Tuning a helical minibinder against a STAS domain

Our target is a STAS domain-containing protein from Hamadaea.

Target sequence: MTPSDFEAWSVAGPDGEVTVFLRGELDLSAGGRARQALLGAITRGGGHLIVDVSNLAFIDATGVRDLMTAQLAAEAAGQPMRVIGAQGIVATVLRLLQFVDDADASSVPPQPPARRRGSS

Starting binder: SESVYVVLYIAMKEIVSKAKSMSDEEIEEEIDRKIDYLKEVAKRRGVDPEEIVSLFREDIRILIKIARQN

Structure prediction before any mutation:
Amino acid sequence: MTPSDFEAWSVAGPDGEVTVFLRGELDLSAGGRARQALLGAITRGGGHLIVDVSNLAFIDATGVRDLMTAQLAAEAAGQPMRVIGAQGIVATVLRLLQFVDDADASSVPPQPPARRRGSS
Amino acid sequence: SESVYVVLYIAMKEIVSKAKSMSDEEIEEEIDRKIDYLKEVAKRRGVDPEEIVSLFREDIRILIKIARQN
Repeated sequence: MTPSDFEAWSVAGPDGEVTVFLRGELDLSAGGRARQALLGAITRGGGHLIVDVSNLAFIDATGVRDLMTAQLAAEAAGQPMRVIGAQGIVATVLRLLQFVDDADASSVPPQPPARRRGSS
Repeated sequence: SESVYVVLYIAMKEIVSKAKSMSDEEIEEEIDRKIDYLKEVAKRRGVDPEEIVSLFREDIRILIKIARQN
């Protein structure tokens, strides 16, 4: 078992919701496992698809494409999809490539704010 | 201006949104038109056209399949 292993798994929730967890480094070495987990969750779905990347340490253009493909697949299946938990370099990459993912940007997931920014 | 990856995303989305209403022949014609378009965009932006087209080919078939099954 290697420490650089990428993992993807899903957990079924209420009302047809599925959460796909991505852990490790999402790049070419992931071997399509993220794509397979995401598409598998979509084909079973009917509710919201949540992609939790809070344990994702790294993502490159290959990984962003996997998320784009999943977004289009979810839309084609009539399922809302959102990505949550982006941190560090992953948040930076996803933010820089928002112009690539802007079709999905208007779907802001409901999250309790940890801290109000607008107290200015 | 848009990146070539935004153009790629939009090209795929346009086919997928119509996939249920199109025949197999019409889908093949749309794929061919989008490939020609993506090559032109890639050339204008200094990106390898074959790289962008290969990404499109990898994904477009599974996306169409999902759209037609739902």

Every structure and binding effect we discuss is a computed prediction, and none has been measured.

We begin with E2L+K13R+I60L, which is predicted to outperform the starting binder. In the binder's first helix, K13 lies against target L72 and forms a salt bridge with target E75. Arginine keeps the L72 contact but does not hold the bridge in this model. Position 2, in the same helix, and position 60, in the third, have no lasting contact with the target before or after. So the contacts do not explain the gain, and we cannot credit any one change. All three carry forward into the parent, our name for the best design so far, on which each new mutant is built.

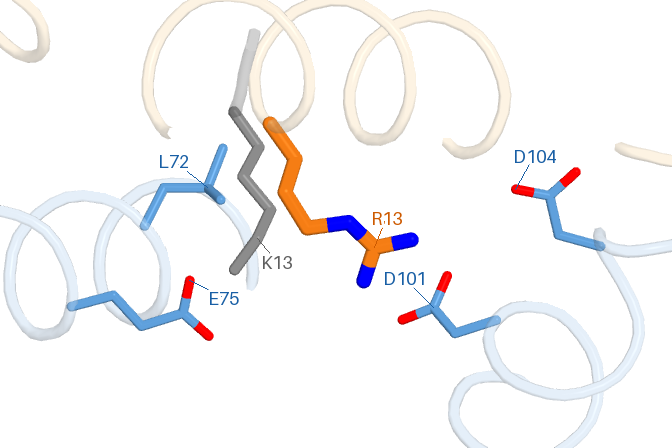
K13R beside target L72, E75, D101 and D104, with the old side chain in gray, the new one in orange and target residues in blue. Here and below, any dashes link polar atoms that lie close in one sampled model; the discussion ignores those that don't recur across predictions.

The effect of L55E+R61S on binding, judged against that parent, is a predicted improvement. Leucine 55, in the binder's third helix, rests against target R65. Glutamate still rests there and adds a salt bridge, since it can meet the arginine's charged tip as well as its greasy stem. Binder E58 also regains a bridge to R65, and binder I66 picks up target A73. Position 61 stays clear of the target as either residue. The new charge pairing is the likeliest explanation, although the two changes are not tested apart. We keep both.

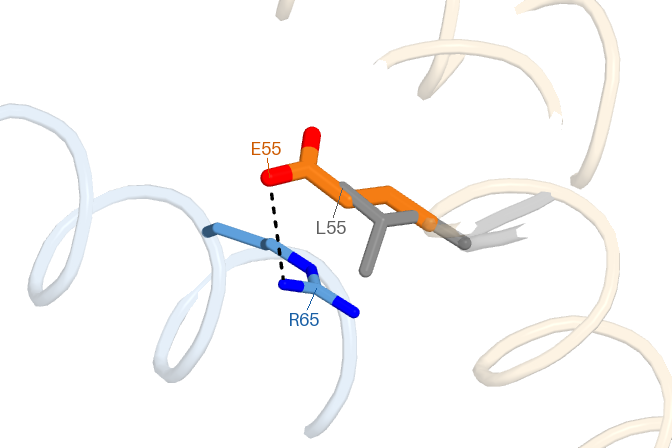
L55E and target R65.

Mutant E14D+E29A+R33K+K43R shows a predicted gain in affinity. Position 14 is in the binder's first helix and the others are in its second, and none has a stable contact with the target in either form. Three of the swaps preserve charge, while E29A trades an acid for a residue that favors helices. The binder's own fold may benefit, but the interface offers no explanation. This mutant becomes the parent.

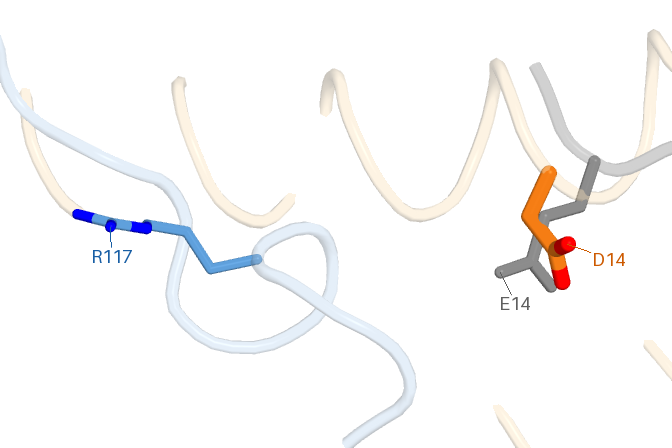
E14D and target R117.

Next is R13Y+E55W+E58D+D59R, which is predicted to underperform the parent by a wide margin. The model cannot place it reliably, so we can only look at what is being replaced. Binder R13 touches target L72, and E55, E58 and D59 all form salt bridges with target R65. D59 also bridges to target R35 and hydrogen bonds to target T69. This mutant removes one acid, shortens another and turns the third into a positive charge facing two arginines. Disrupting that cluster plausibly does the damage, though we cannot divide the blame. The parent stays.

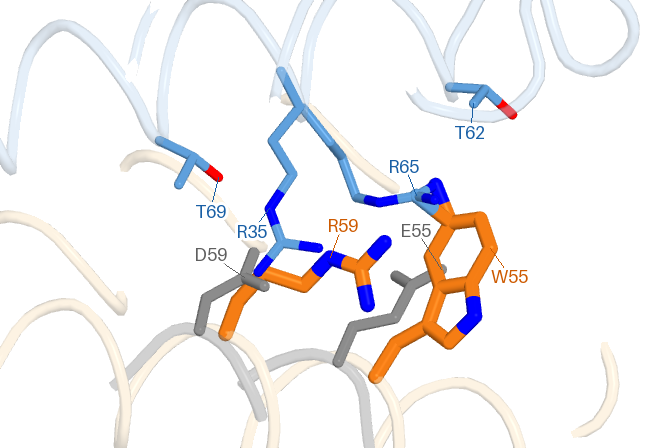
D59R and E55W with target R35, T62, R65 and T69.

For V53A, the predicted effect on binding is neutral. Position 53 belongs to the binder's third helix, but neither valine nor alanine engages the target from there. Trimming the side chain apparently costs little and buys little, and we keep the valine.

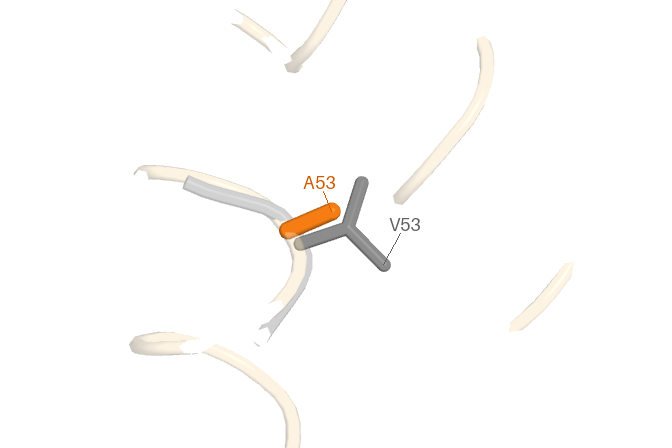
V53A, with no target residue near enough to draw.

Mutant Y9F brings essentially no change in predicted affinity. Tyrosine 9, in the binder's first helix, leans on target M68, Q71 and L72, and phenylalanine meets the same three. Binder L2 also picks up target A61. The two rings differ only by a hydroxyl, so we can infer that the hydroxyl contributes little here. The parent keeps its tyrosine.

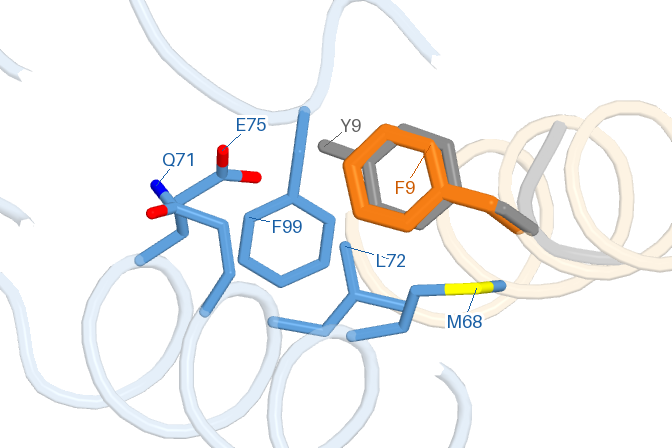
Y9F among target M68, Q71, L72, E75 and F99.

L2H+M12Q is predicted to fall far short of the parent. By now, binder L2 has settled against target V64 and V93, and histidine loses both contacts. Further along the first helix, glutamine 12 still reaches target L72, as methionine does, but brings a polar amide to a hydrocarbon neighbor. Binder Y5 loses target M68 and binder E58 loses its bridge to target R65, while binder L8 comes to touch that arginine. Both changes make a greasy face more polar, which probably unsettles how the helix sits, and either could be the main cause. Neither is kept.

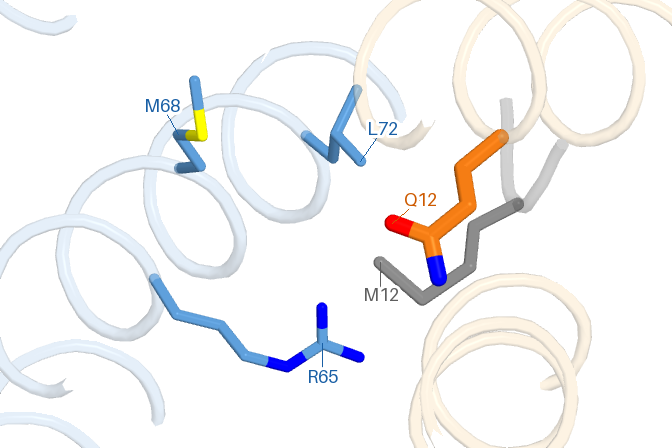
M12Q with target R65, M68 and L72.

The effect of L63W, judged against the parent, is a large predicted reduction in binding. Leucine 63, in the binder's third helix, nestles against target L72 and A73. With tryptophan there, no trustworthy model of the complex emerges. This is a single change, so we know where the trouble starts. Both residues are hydrophobic, which suggests a problem of size and shape: the double ring probably cannot fit where the leucine does. Leucine stays.

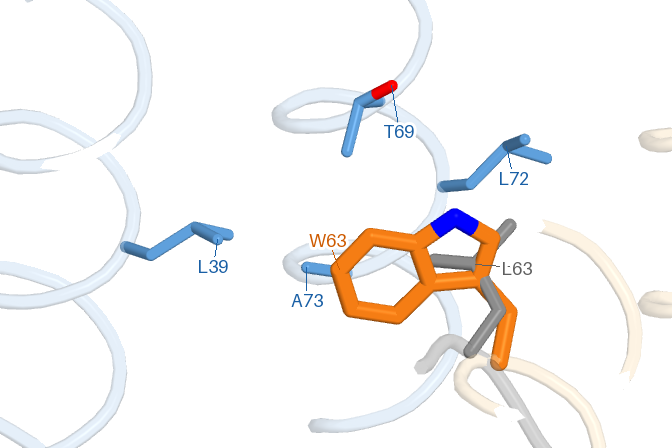
L63W beside target L39, T69, L72 and A73.

Mutant Y9W+D59Y+L63W shows a large loss in predicted affinity, with no dependable binding arrangement. It enlarges the binder ring that meets target M68, Q71 and L72, removes the acid that pairs with target R35 and R65, and again puts tryptophan where leucine meets target L72 and A73. Since L63W is so damaging alone, we learn little about the other two changes, except that they do not rescue it. We set all three aside.

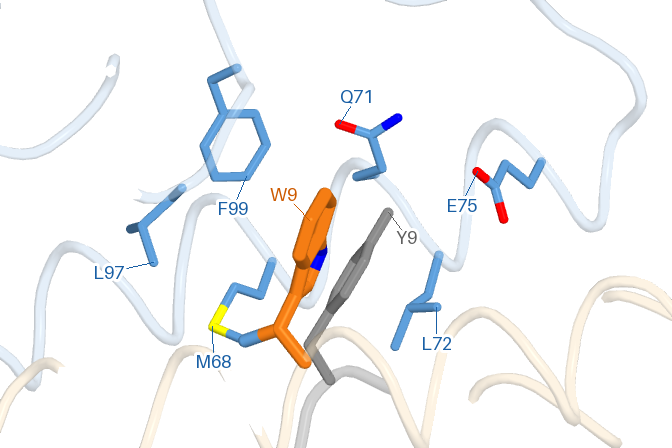
Y9W with target M68, Q71, L72, E75, L97 and F99.

E51K is predicted to outperform the parent. This reverses a charge in the binder's third helix, yet neither glutamate nor lysine makes a lasting contact with the target. The one new contact is elsewhere, between binder L2 and target A61, and we saw that appear with Y9F without any benefit. The gain belongs to E51K, but the contacts do not tell us why. It carries forward into the new parent.

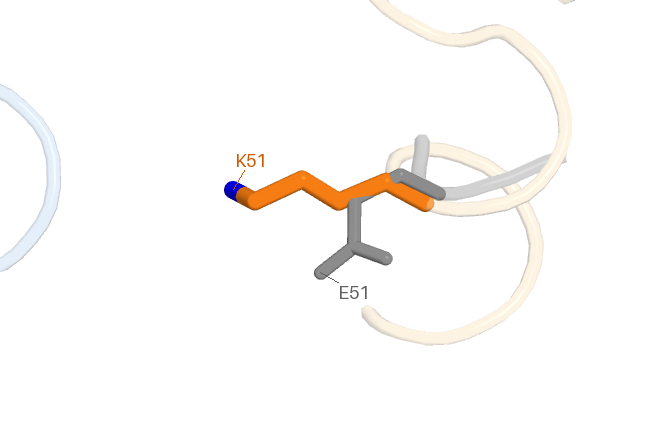
E51K, with no target residue within drawing range.

For K18R+V53A, the computed effect on binding is neutral. Position 18, in the binder's first helix, keeps its positive charge, and like position 53 it is out of contact with the target before and after. Binder L2 slips off target V93 at no evident cost, so that one contact does not seem decisive. The parent is unchanged.

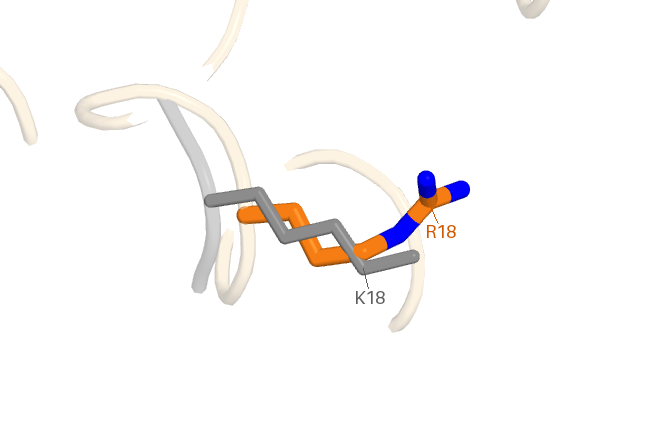
K18R, which has no target residue close enough to show.

Mutant E55R gives a large predicted loss in affinity. Binder E55 lies along target R65 and forms a salt bridge with it, whereas the arginine mutant cannot be positioned with any confidence. Think back over this position. Leucine is workable, glutamate arrives with an improvement, and arginine alone is enough to undo the modelled complex. The natural inference is that we have replaced an attraction with a repulsion between two positive charges. We keep the glutamate.

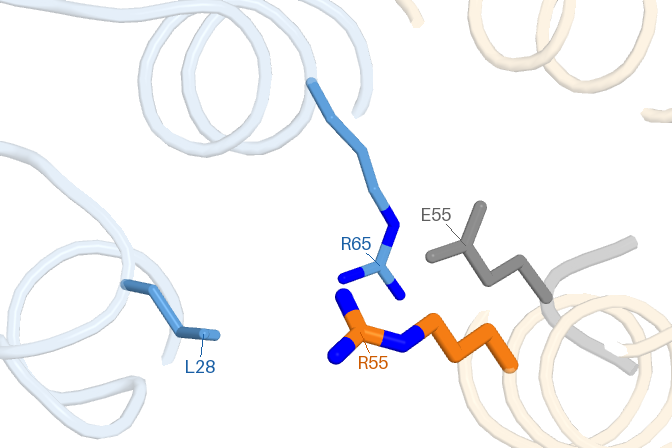
E55R with target L28 and R65.

Y9F+M12A+I31A+R44K is predicted to underperform the parent. Phenylalanine 9 preserves the tyrosine's contacts with target M68 and L72 and adds Q71, but alanine 12 only grazes the L72 that methionine lies against. Positions 31 and 44, in the binder's second helix, do not engage the target in either form. Binder L2 also loses target V93, and binder L63 loses target T69. Because Y9F was neutral earlier, suspicion falls on the shorter side chain at 12, though I31A could also weaken the binder's own packing. None of these goes forward.

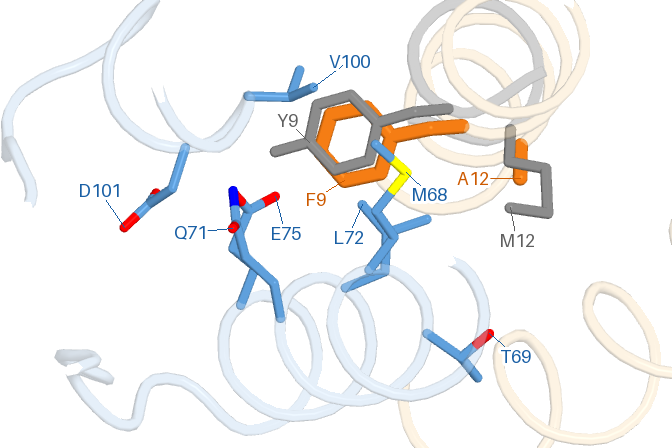
Y9F and M12A with target M68, T69, Q71, L72, E75, V100 and D101.

The effect of Y9K+S23T+L60I+S61E on predicted binding is neutral. Lysine 9 keeps the tyrosine's contacts with target M68 and L72 and adds a hydrogen bond to target Q71. Its long carbon stem can presumably stand in for the ring, so this position need not be aromatic, at least in this combination. Binder position 23, in a loop, and positions 60 and 61, in the third helix, remain off the interface. Binder Y5 gains target V64 while binder L63 loses target T69. With no net advantage, we stay with the parent.

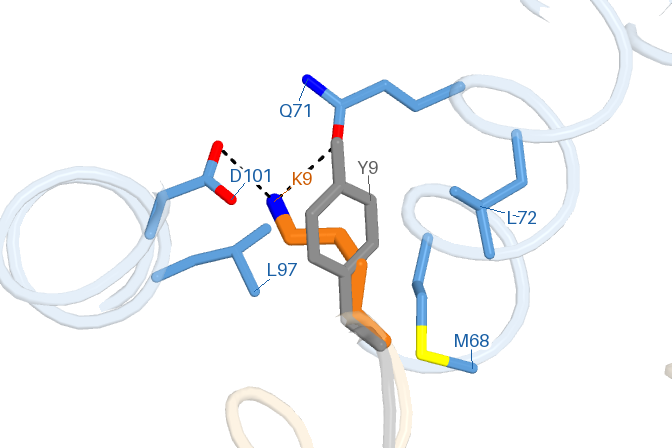
Y9K with target M68, Q71, L72, L97 and D101, the old binder laid onto the new pose.

Mutant K18R+R45Y+R57K leaves predicted affinity about where it is. The changes fall one in each of the binder's helices, and none of the old or new side chains holds a contact with the target. Even trading a charge for an aromatic ring seems to pass unnoticed here. We adopt none of them.

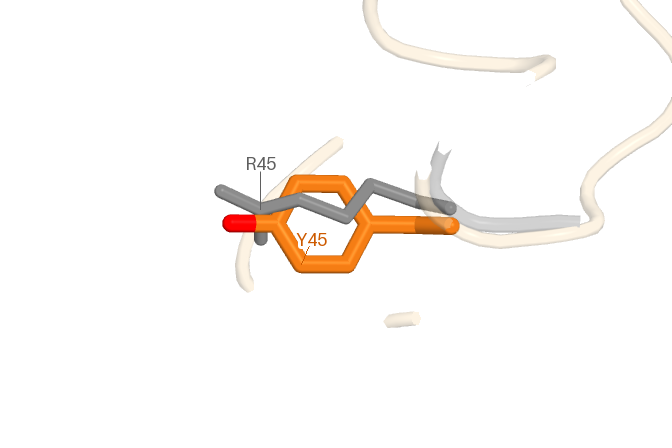
R45Y, with no target residue nearby to draw.

L2F+Y5K+D59E+I66A is predicted to do much worse than the parent, and its placement on the target is uncertain. All four positions are at the interface. In the binder's first helix, L2 meets target A61, V64 and V93, and Y5 covers target A61, R65 and M68. In the third, D59 pairs with target R35 and R65, and I66 spans target A73, A76 and A77. Phenylalanine may crowd its site, lysine brings positive charge near R65, glutamate may overreach, and alanine gives up hydrophobic surface. Any of these could contribute, and the parent stands.

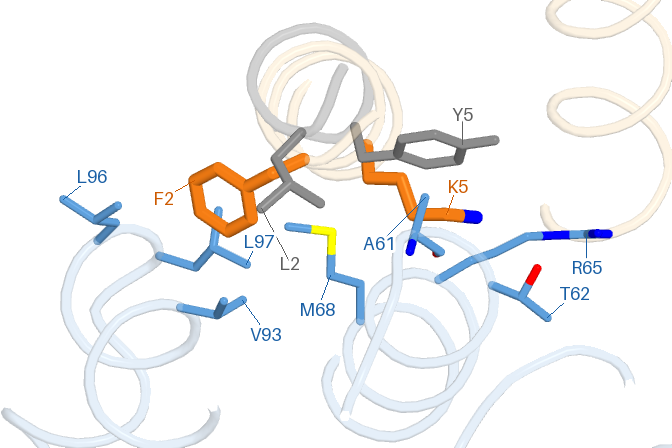
L2F and Y5K with target A61, T62, R65, M68, V93, L96 and L97, the mutant laid onto the parent's pose.

For K18R+Q69A, the predicted effect on binding is neutral. Binder position 69 lies near the end of the third helix and, like position 18, has no persistent contact with the target as either residue. That fits the lack of effect, and neither change is kept.

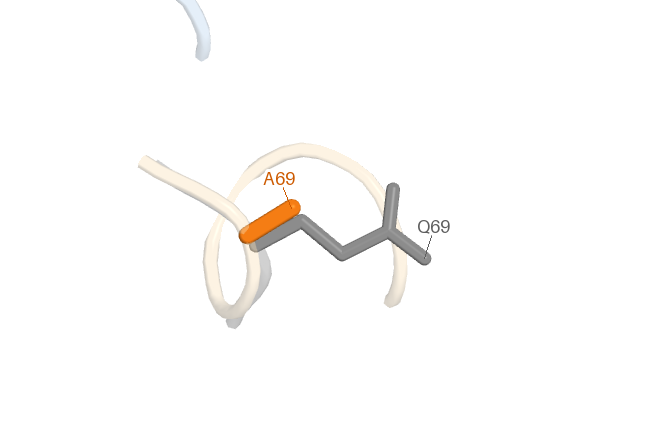
Q69A, with no target residue close enough to include.

The best design overall is therefore the parent we reached with E51K. It carries E2L+K13R+E14D+E29A+R33K+K43R+E51K+L55E+I60L+R61S, is predicted to bind far better than the starting binder, and has a confidently modelled interface.

Final binder: SLSVYVVLYIAMRDIVSKAKSMSDEEIEAEIDKKIDYLKEVARRRGVDPEKIVSEFREDLSILIKIARQN

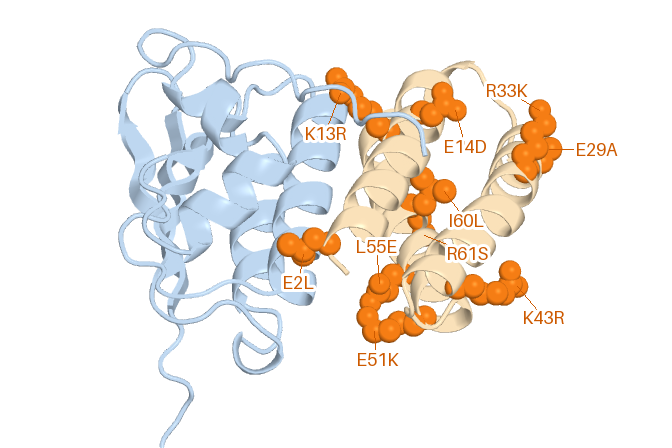
The whole final complex, with the target in pale blue, the binder in pale orange and the side chains that differ from the start as orange spheres.

So what does this target want? The predictions favor a binder that offers acids to its arginines and well-fitting nonpolar side chains to the helical surface beside them. Binder E55, E58 and D59 gather around target R65, with D59 also reaching target R35 and T69. The evidence for an acid is clearest at 55, since 58 and 59 were only changed alongside other positions.

In the binder's first helix, the predictions favor leucine at 2 against target A61, V64 and V93, tyrosine at 5 over target A61, R65 and M68, and methionine at 12 against target L72, although that support also comes from combined changes. Position 9 accepts tyrosine, phenylalanine or apparently lysine, each able to reach target M68 and L72. Binder R13 touches target L72 and, in the final model, bridges to E75. In the third helix, leucine suits 63 against target T69, L72 and A73, and I66 and the nearby N70 extend the contact to target A76 and A77.

The predictions argue most directly against arginine at 55 and tryptophan at 63, and more tentatively against making 2 and 12 polar or shortening 12. Changes away from the interface are often neutral, but some improve predicted binding for reasons the contacts do not reveal.